A minibinder against a Planctomycetia iron-sulfur cluster repair di-iron protein

A tyrosine marks this site, sitting in a loop just ahead of two cysteines and two glycines. Beside it, short helices present prolines and aliphatic side chains among charged ones. The target is the iron-sulfur cluster repair di-iron protein from Planctomycetia, or possibly one domain of it.

Target sequence: MTSCDLDTSVPDWVIEHPETLAVFRALGIDYCCGGKSLAYACQERGLDERMVLNRLYRLLTIERKL

Starting minibinder, 89 residues: SEEERQELIAELREFIKEHKEALPEMLDQEERMKARIAELEAQAGPGDKALIELIEAVKDVLENHIGNIEKVKLMIVRGEALLEAAENS

Predicted complex (target, then binder):
Amino acid sequence: MTSCDLDTSVPDWVIEHPETLAVFRALGIDYCCGGKSLAYACQERGLDERMVLNRLYRLLTIERKL
Amino acid sequence: SEEERQELIAELREFIKEHKEALPEMLDQEERMKARIAELEAQAGPGDKALIELIEAVKDVLENHIGNIEKVKLMIVRGEALLEAAENS
Repeated sequence: MTSCDLDTSVPDWVIEHPETLAVFRALGIDYCCGGKSLAYACQERGLDERMVLNRLYRLLTIERKL
Repeated sequence: SEEERQELIAELREFIKEHKEALPEMLDQEERMKARIAELEAQAGPGDKALIELIEAVKDVLENHIGNIEKVKLMIVRGEALLEAAENS
């Protein structure tokens, strides 16, 4: 399981898991503001934080099996 | 009014503080993105199209991030100039 969570910034998500970039691009999530969390980015765009996080975890689970 | 001027000064000070505090983390992220790209490039063979495309995508993120760093630096400079003007008015 990754240590990344809702408190992890979007740039740090991409650094730790480059494959997650596809999810952020699909959702229109901005890579700016290095200290701001995934939660903040979701709130700014009106996205469901839990749904986004679960999508990221699902992607990483699939990638780890490969 | 003096109250409005003091509110502006307080807002400018907080704005500047927030941007100055963000900058070291952003600079660290820039270096870590460069390192991650180098790791991916070392793994990429000439036929690994998917990895090559991923590397290109991460490089675009890095370029955007560098641009954001420059914007933060500019906002600090402009914020400090506005603060000086407000304090001397």

All structures and binding outcomes here are computed rather than measured. Each variant is made from the best design so far, the parent, and compared with it.

We begin on binder helix 1 with E25M/R32K/M33R. E25 grazes target G35, R32 forms a salt bridge with target D12 and leans on I15, and M33 rests against target P11 and I15. With these swaps, the complex is predicted to be less stable. No reliable pose emerges. Putting a charge against a nonpolar patch is a plausible cause, but the three swaps cannot be separated.

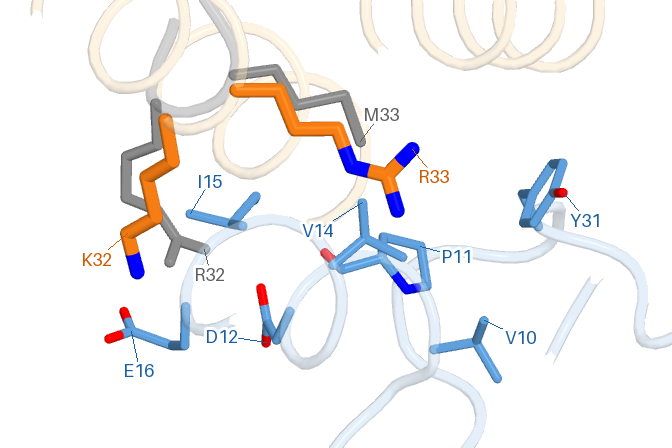
R32K/M33R laid onto the parent's pose near target P11, D12 and I15, with old side chains gray, new ones orange and target residues blue. In every panel, a dashed line is a polar contact in that particular model; a bond that most other predictions lack is treated as absent in the text.

Q29S/L40E changes the same helix. Q29 hydrogen-bonds to target S9, D12 and the G34 backbone and touches I15, while L40 meets target P18. Predicted binding is impaired, and the binder's placement becomes uncertain. Serine may be too short to fill the glutamine's space, and glutamate may be a poor neighbor for a proline ring.

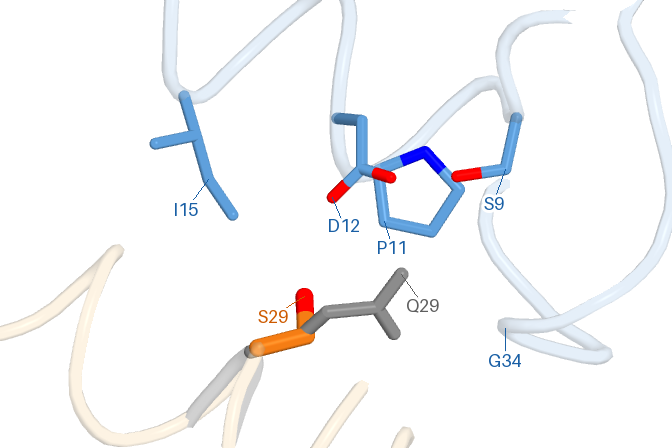
Q29S laid onto the parent's pose beside target S9, D12, I15 and G34.

V61F/N68E takes us to helix 2, where V61 touches target L21 and Y31, and N68 touches target C32. In predicted binding, this is a large improvement over the parent, and both swaps are kept. F61 spans target V10, P11, V14 and L21, and E68 lies against target Y31. I suspect the ring fills a hydrophobic surface that valine only partly covers, though E68 may contribute.

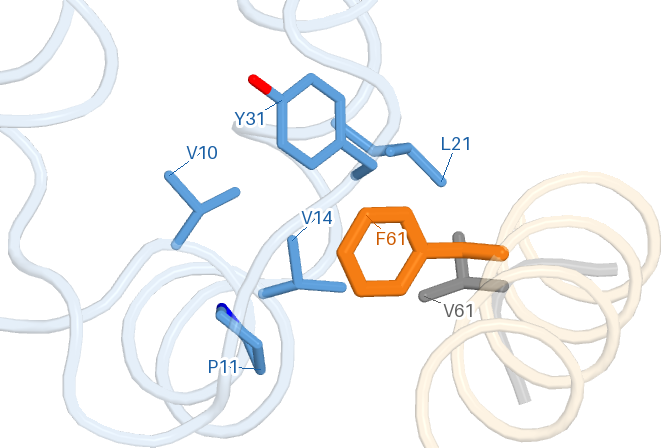
V61F with target V10, P11, V14, L21 and Y31.

R36Y replaces a helix 1 arginine that hydrogen-bonds to the backbone of target I15 and lies against P18. The prediction is a far worse binder, with no dependable pose. Arginine's long, flexible side chain suits a backbone carbonyl near a helix end, and a rigid phenol probably cannot reproduce that geometry.

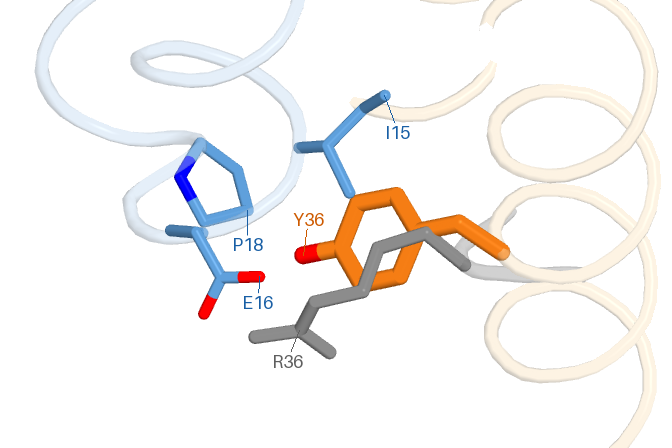
R36Y with target I15, E16 and P18.

N64E alters a helix 2 asparagine that only brushes target D30. If the binder takes this swap, the complex is expected to be more stable, so it joins the parent. E64 forms a salt bridge with target R25, and binder H65 now touches and hydrogen-bonds to target Y31. The added reach and complementary charge likely explain the gain.

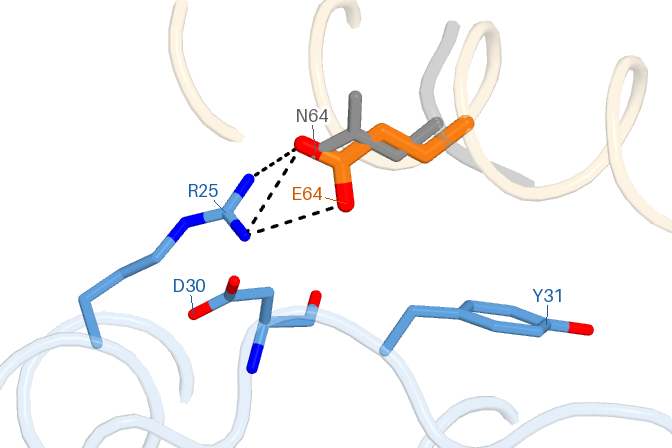
N64E with target R25, D30 and Y31.

M33V/L54Y involves both helices: M33 covers target P11 and I15, and L54 sits on target P18. Modelled binding is severely impaired, and no clear pose is found. Valine may give up useful packing while tyrosine crowds the proline, but their shares are unknown.

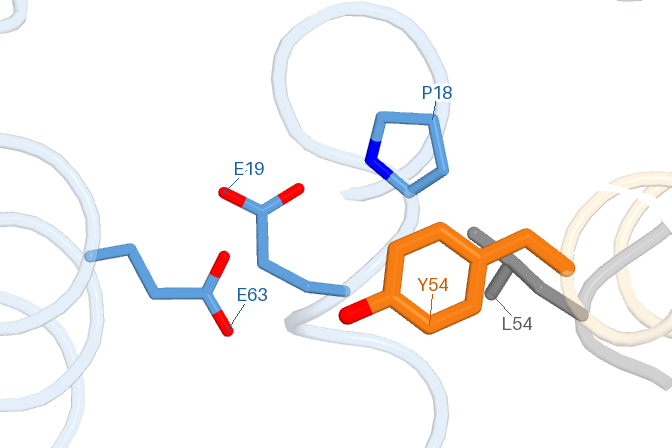
L54Y with target P18, E19 and E63.

In Q29M/H65Q, the outgoing Q29 hydrogen-bonds to target S9 and D12 and touches I15, and H65 engages target P11 and Y31. For predicted binding this is neither a gain nor a loss, and the parent stays. M29 meets target P11, while Q65 only skims the surface. New contacts from binder R36 to target I15 and binder V58 to target V14 may compensate, or those hydrogen bonds may be worth little.

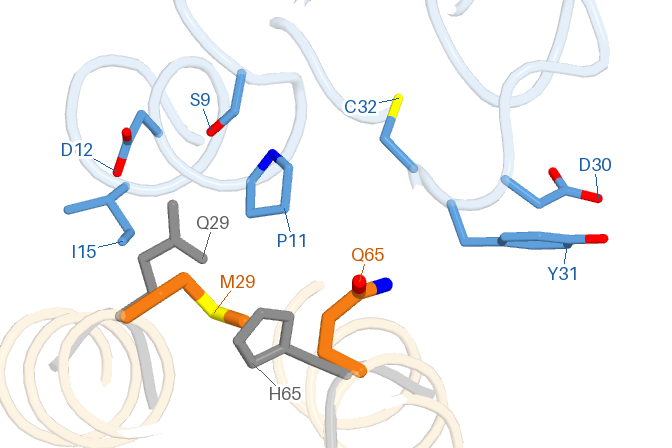
Q29M/H65Q with target S9, P11, D12 and Y31.

E18D shortens a helix 1 glutamate that has no lasting contact with the target. The calculation shows essentially no change in binding, and the swap is not kept. The aspartate makes no lasting contact either, presumably because the position lies outside the interface.

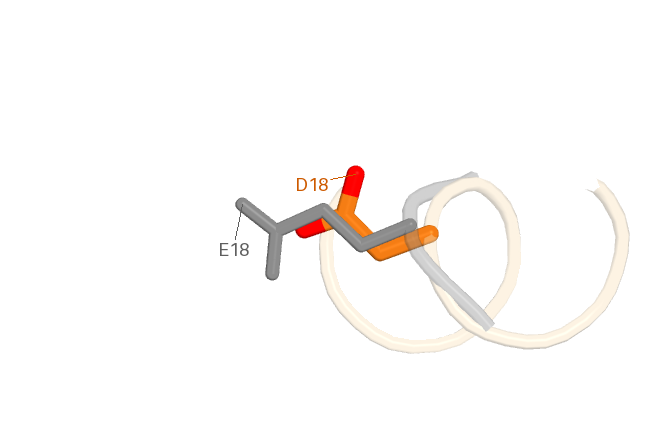
E18D, with no target residue near enough to draw.

Now M33V comes alone, replacing the methionine over target P11 and I15. With valine there, the modelled complex is less stable. V33 keeps target I15 but misses P11; binder F61 also loses target V10, and H65 lets go of target Y31. In this pose, the shorter, branched side chain seems to loosen the packing of its neighbors too.

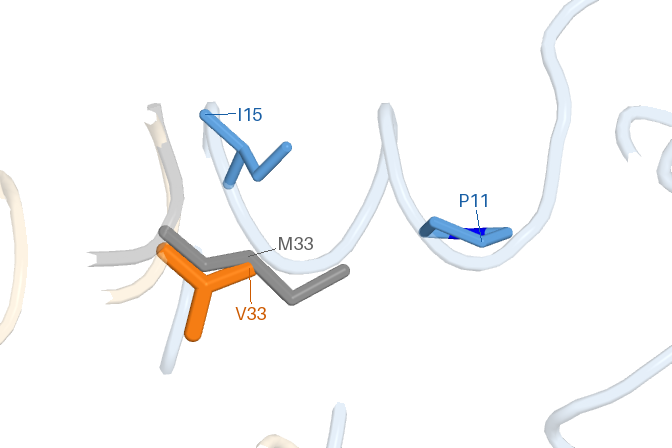
M33V with target P11 and I15.

M26L/R32V/F61I changes M26, which touches target G34; R32, the partner of target D12; and F61, which in this parent contacts target V10, P11, V14, L21 and Y31. Binding is predicted to be badly impaired, with no trustworthy pose to inspect. Losing the salt bridge, the aromatic ring or both could account for it.

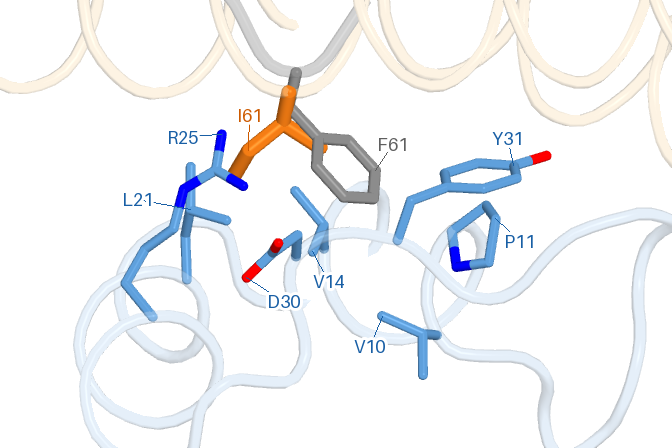
F61I laid onto the parent's pose near target P11, V14, L21 and Y31.

Q29E/V58L/E68N replaces the glutamine bonded to target S9 and D12, a helix 2 valine grazing target P18 and L21, and the glutamate against target Y31. In computed binding, this is a long step backward from the parent. L58 reaches target P18 and N68 still touches Y31, but binder H65 loses its hydrogen bond. E29 keeps the bond to target S9 while placing a negative charge beside D12, and that repulsion is my main suspect.

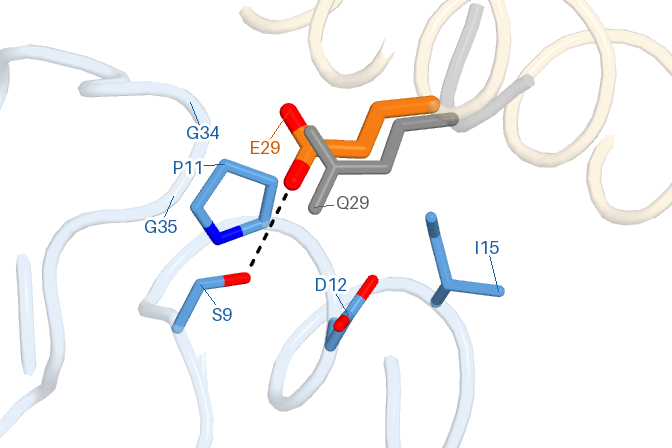
Q29E with target S9, P11, D12 and I15.

R32M/M33L/F61M exchanges the arginine paired with target D12, the methionine on target P11 and I15, and the ring spanning the hydrophobic patch. The predicted result is a much weaker binder that cannot be placed with confidence. All three replacements are nonpolar, which suggests that hydrophobicity alone does not substitute for charge and shape here.

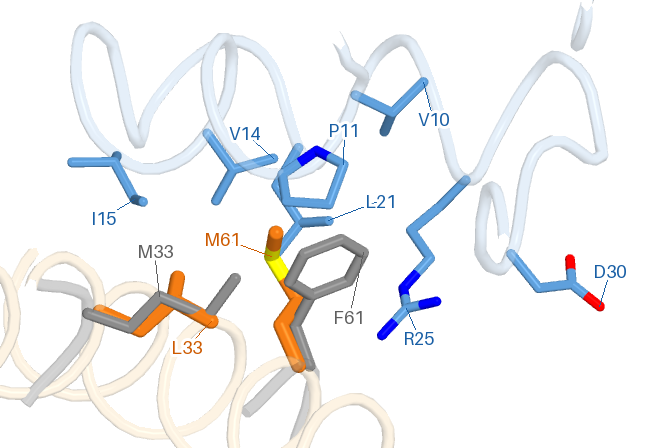
F61M/M33L laid onto the parent's pose near target P11, V14, I15 and L21.

E25Q neutralizes a binder glutamate lying near the like charge of target D12. Given this swap, the complex is predicted to be about as stable as before, and the parent stays. Q25 brushes target G35, and binder R36 gains contact with target I15. The repulsion at this position apparently costs little.

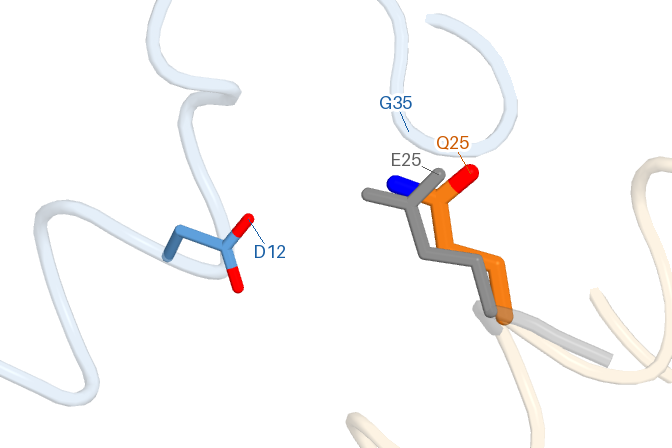
E25Q with target D12 and G35.

V58L/H65F/E68N lies entirely on helix 2. V58 grazes target P18 and L21, H65 touches target P11 and hydrogen-bonds to Y31, and E68 rests on that same tyrosine. Computed binding is impaired. L58 now presses against target P18 and L21, but F65 keeps only target P11, N68 hardly reaches target Y31, and F61 loses target V10. A looser hold on the tyrosine may outweigh the leucine's packing, or the leucine may itself fit poorly.

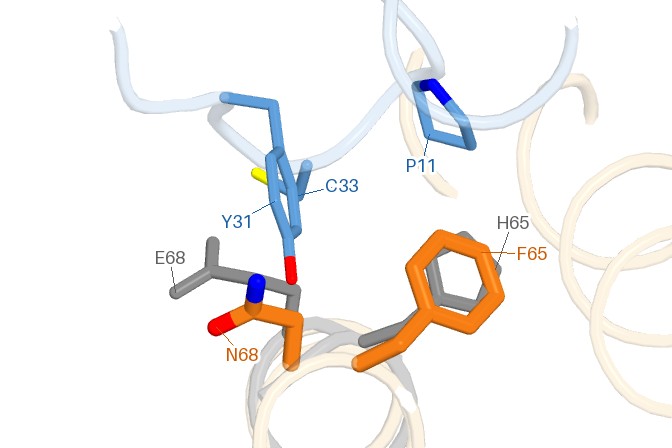
H65F/E68N with target P11, Y31 and C33.

A57G removes a helix 2 methyl group that just reaches target L21 and R25. Predicted binding neither gains nor loses appreciably, so the parent keeps its alanine. Glycine makes the same glancing contacts, suggesting that the methyl does little in this pose.

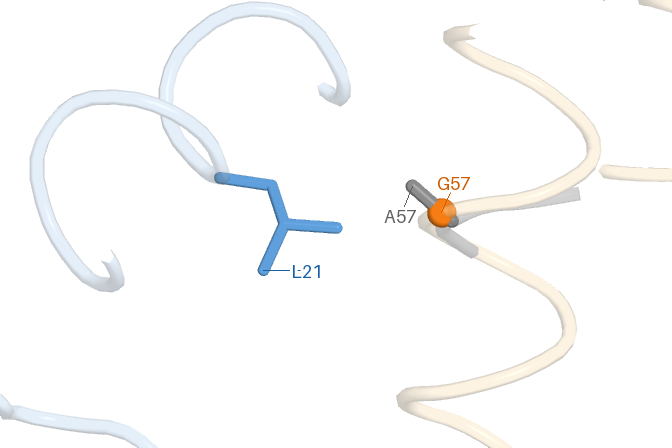
A57G with target L21.

M26Y/M33G/A50Y replaces M26 on target G34, M33 on target P11 and I15, and a helix 2 alanine with no persistent target contact. The prediction is a far better binder, which becomes the parent. Y26 lies against target C33 and G34, Y50 hydrogen-bonds to target E19 and E63, and G33 scarcely reaches target I15. The pose shifts, and binder Q29 trades its bonds to target S9 and D12 for one to the G34 backbone. Since M33V alone was unfavorable, glycine may be acceptable only in this new seating, with a tyrosine holding each end. No single swap can take the credit.

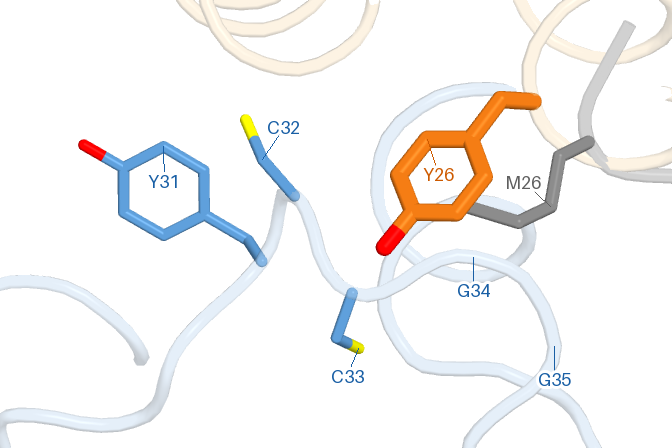
M26Y with target Y31, C32, C33, G34 and G35.

That variant is the best overall. It carries M26Y/M33G/A50Y/V61F/N64E/N68E, has a confidently modelled interface, and is predicted to bind far better than the start.

Final sequence: SEEERQELIAELREFIKEHKEALPEYLDQEERGKARIAELEAQAGPGDKYLIELIEAVKDFLEEHIGEIEKVKLMIVRGEALLEAAENS

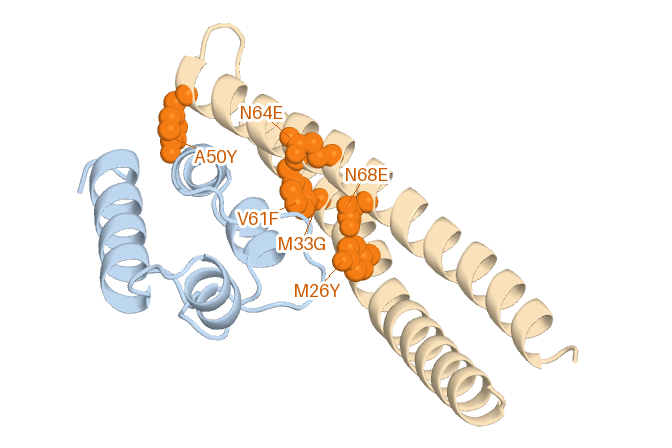
The final complex, with the target pale blue, the binder pale orange and side chains that differ from the start as orange spheres.

The predictions favor a binder with an aromatic center and complementary charges around it. In the final pose, F61 covers target P11, V14, I15, Y31 and C32, while aliphatic L54, A57 and V58 surround target P18. Acidic D60 and E64 pair with target R25, R32 pairs with target D12, and R36 bonds to the backbone of target I15 and E16. Of these, single swaps directly support E64 and R36. Tyrosines at binder positions 26 and 50 are favored as a set with glycine at 33, and E68, which touches target C32, is favored in company with F61.

The predictions argue against tyrosine at binder position 36 and, in the earlier pose, valine at 33. On the weaker evidence of combined swaps, they also discourage an acid at 29 beside target D12, a charge at 33, replacing R32, and trading the ring of F61 for a nonaromatic side chain.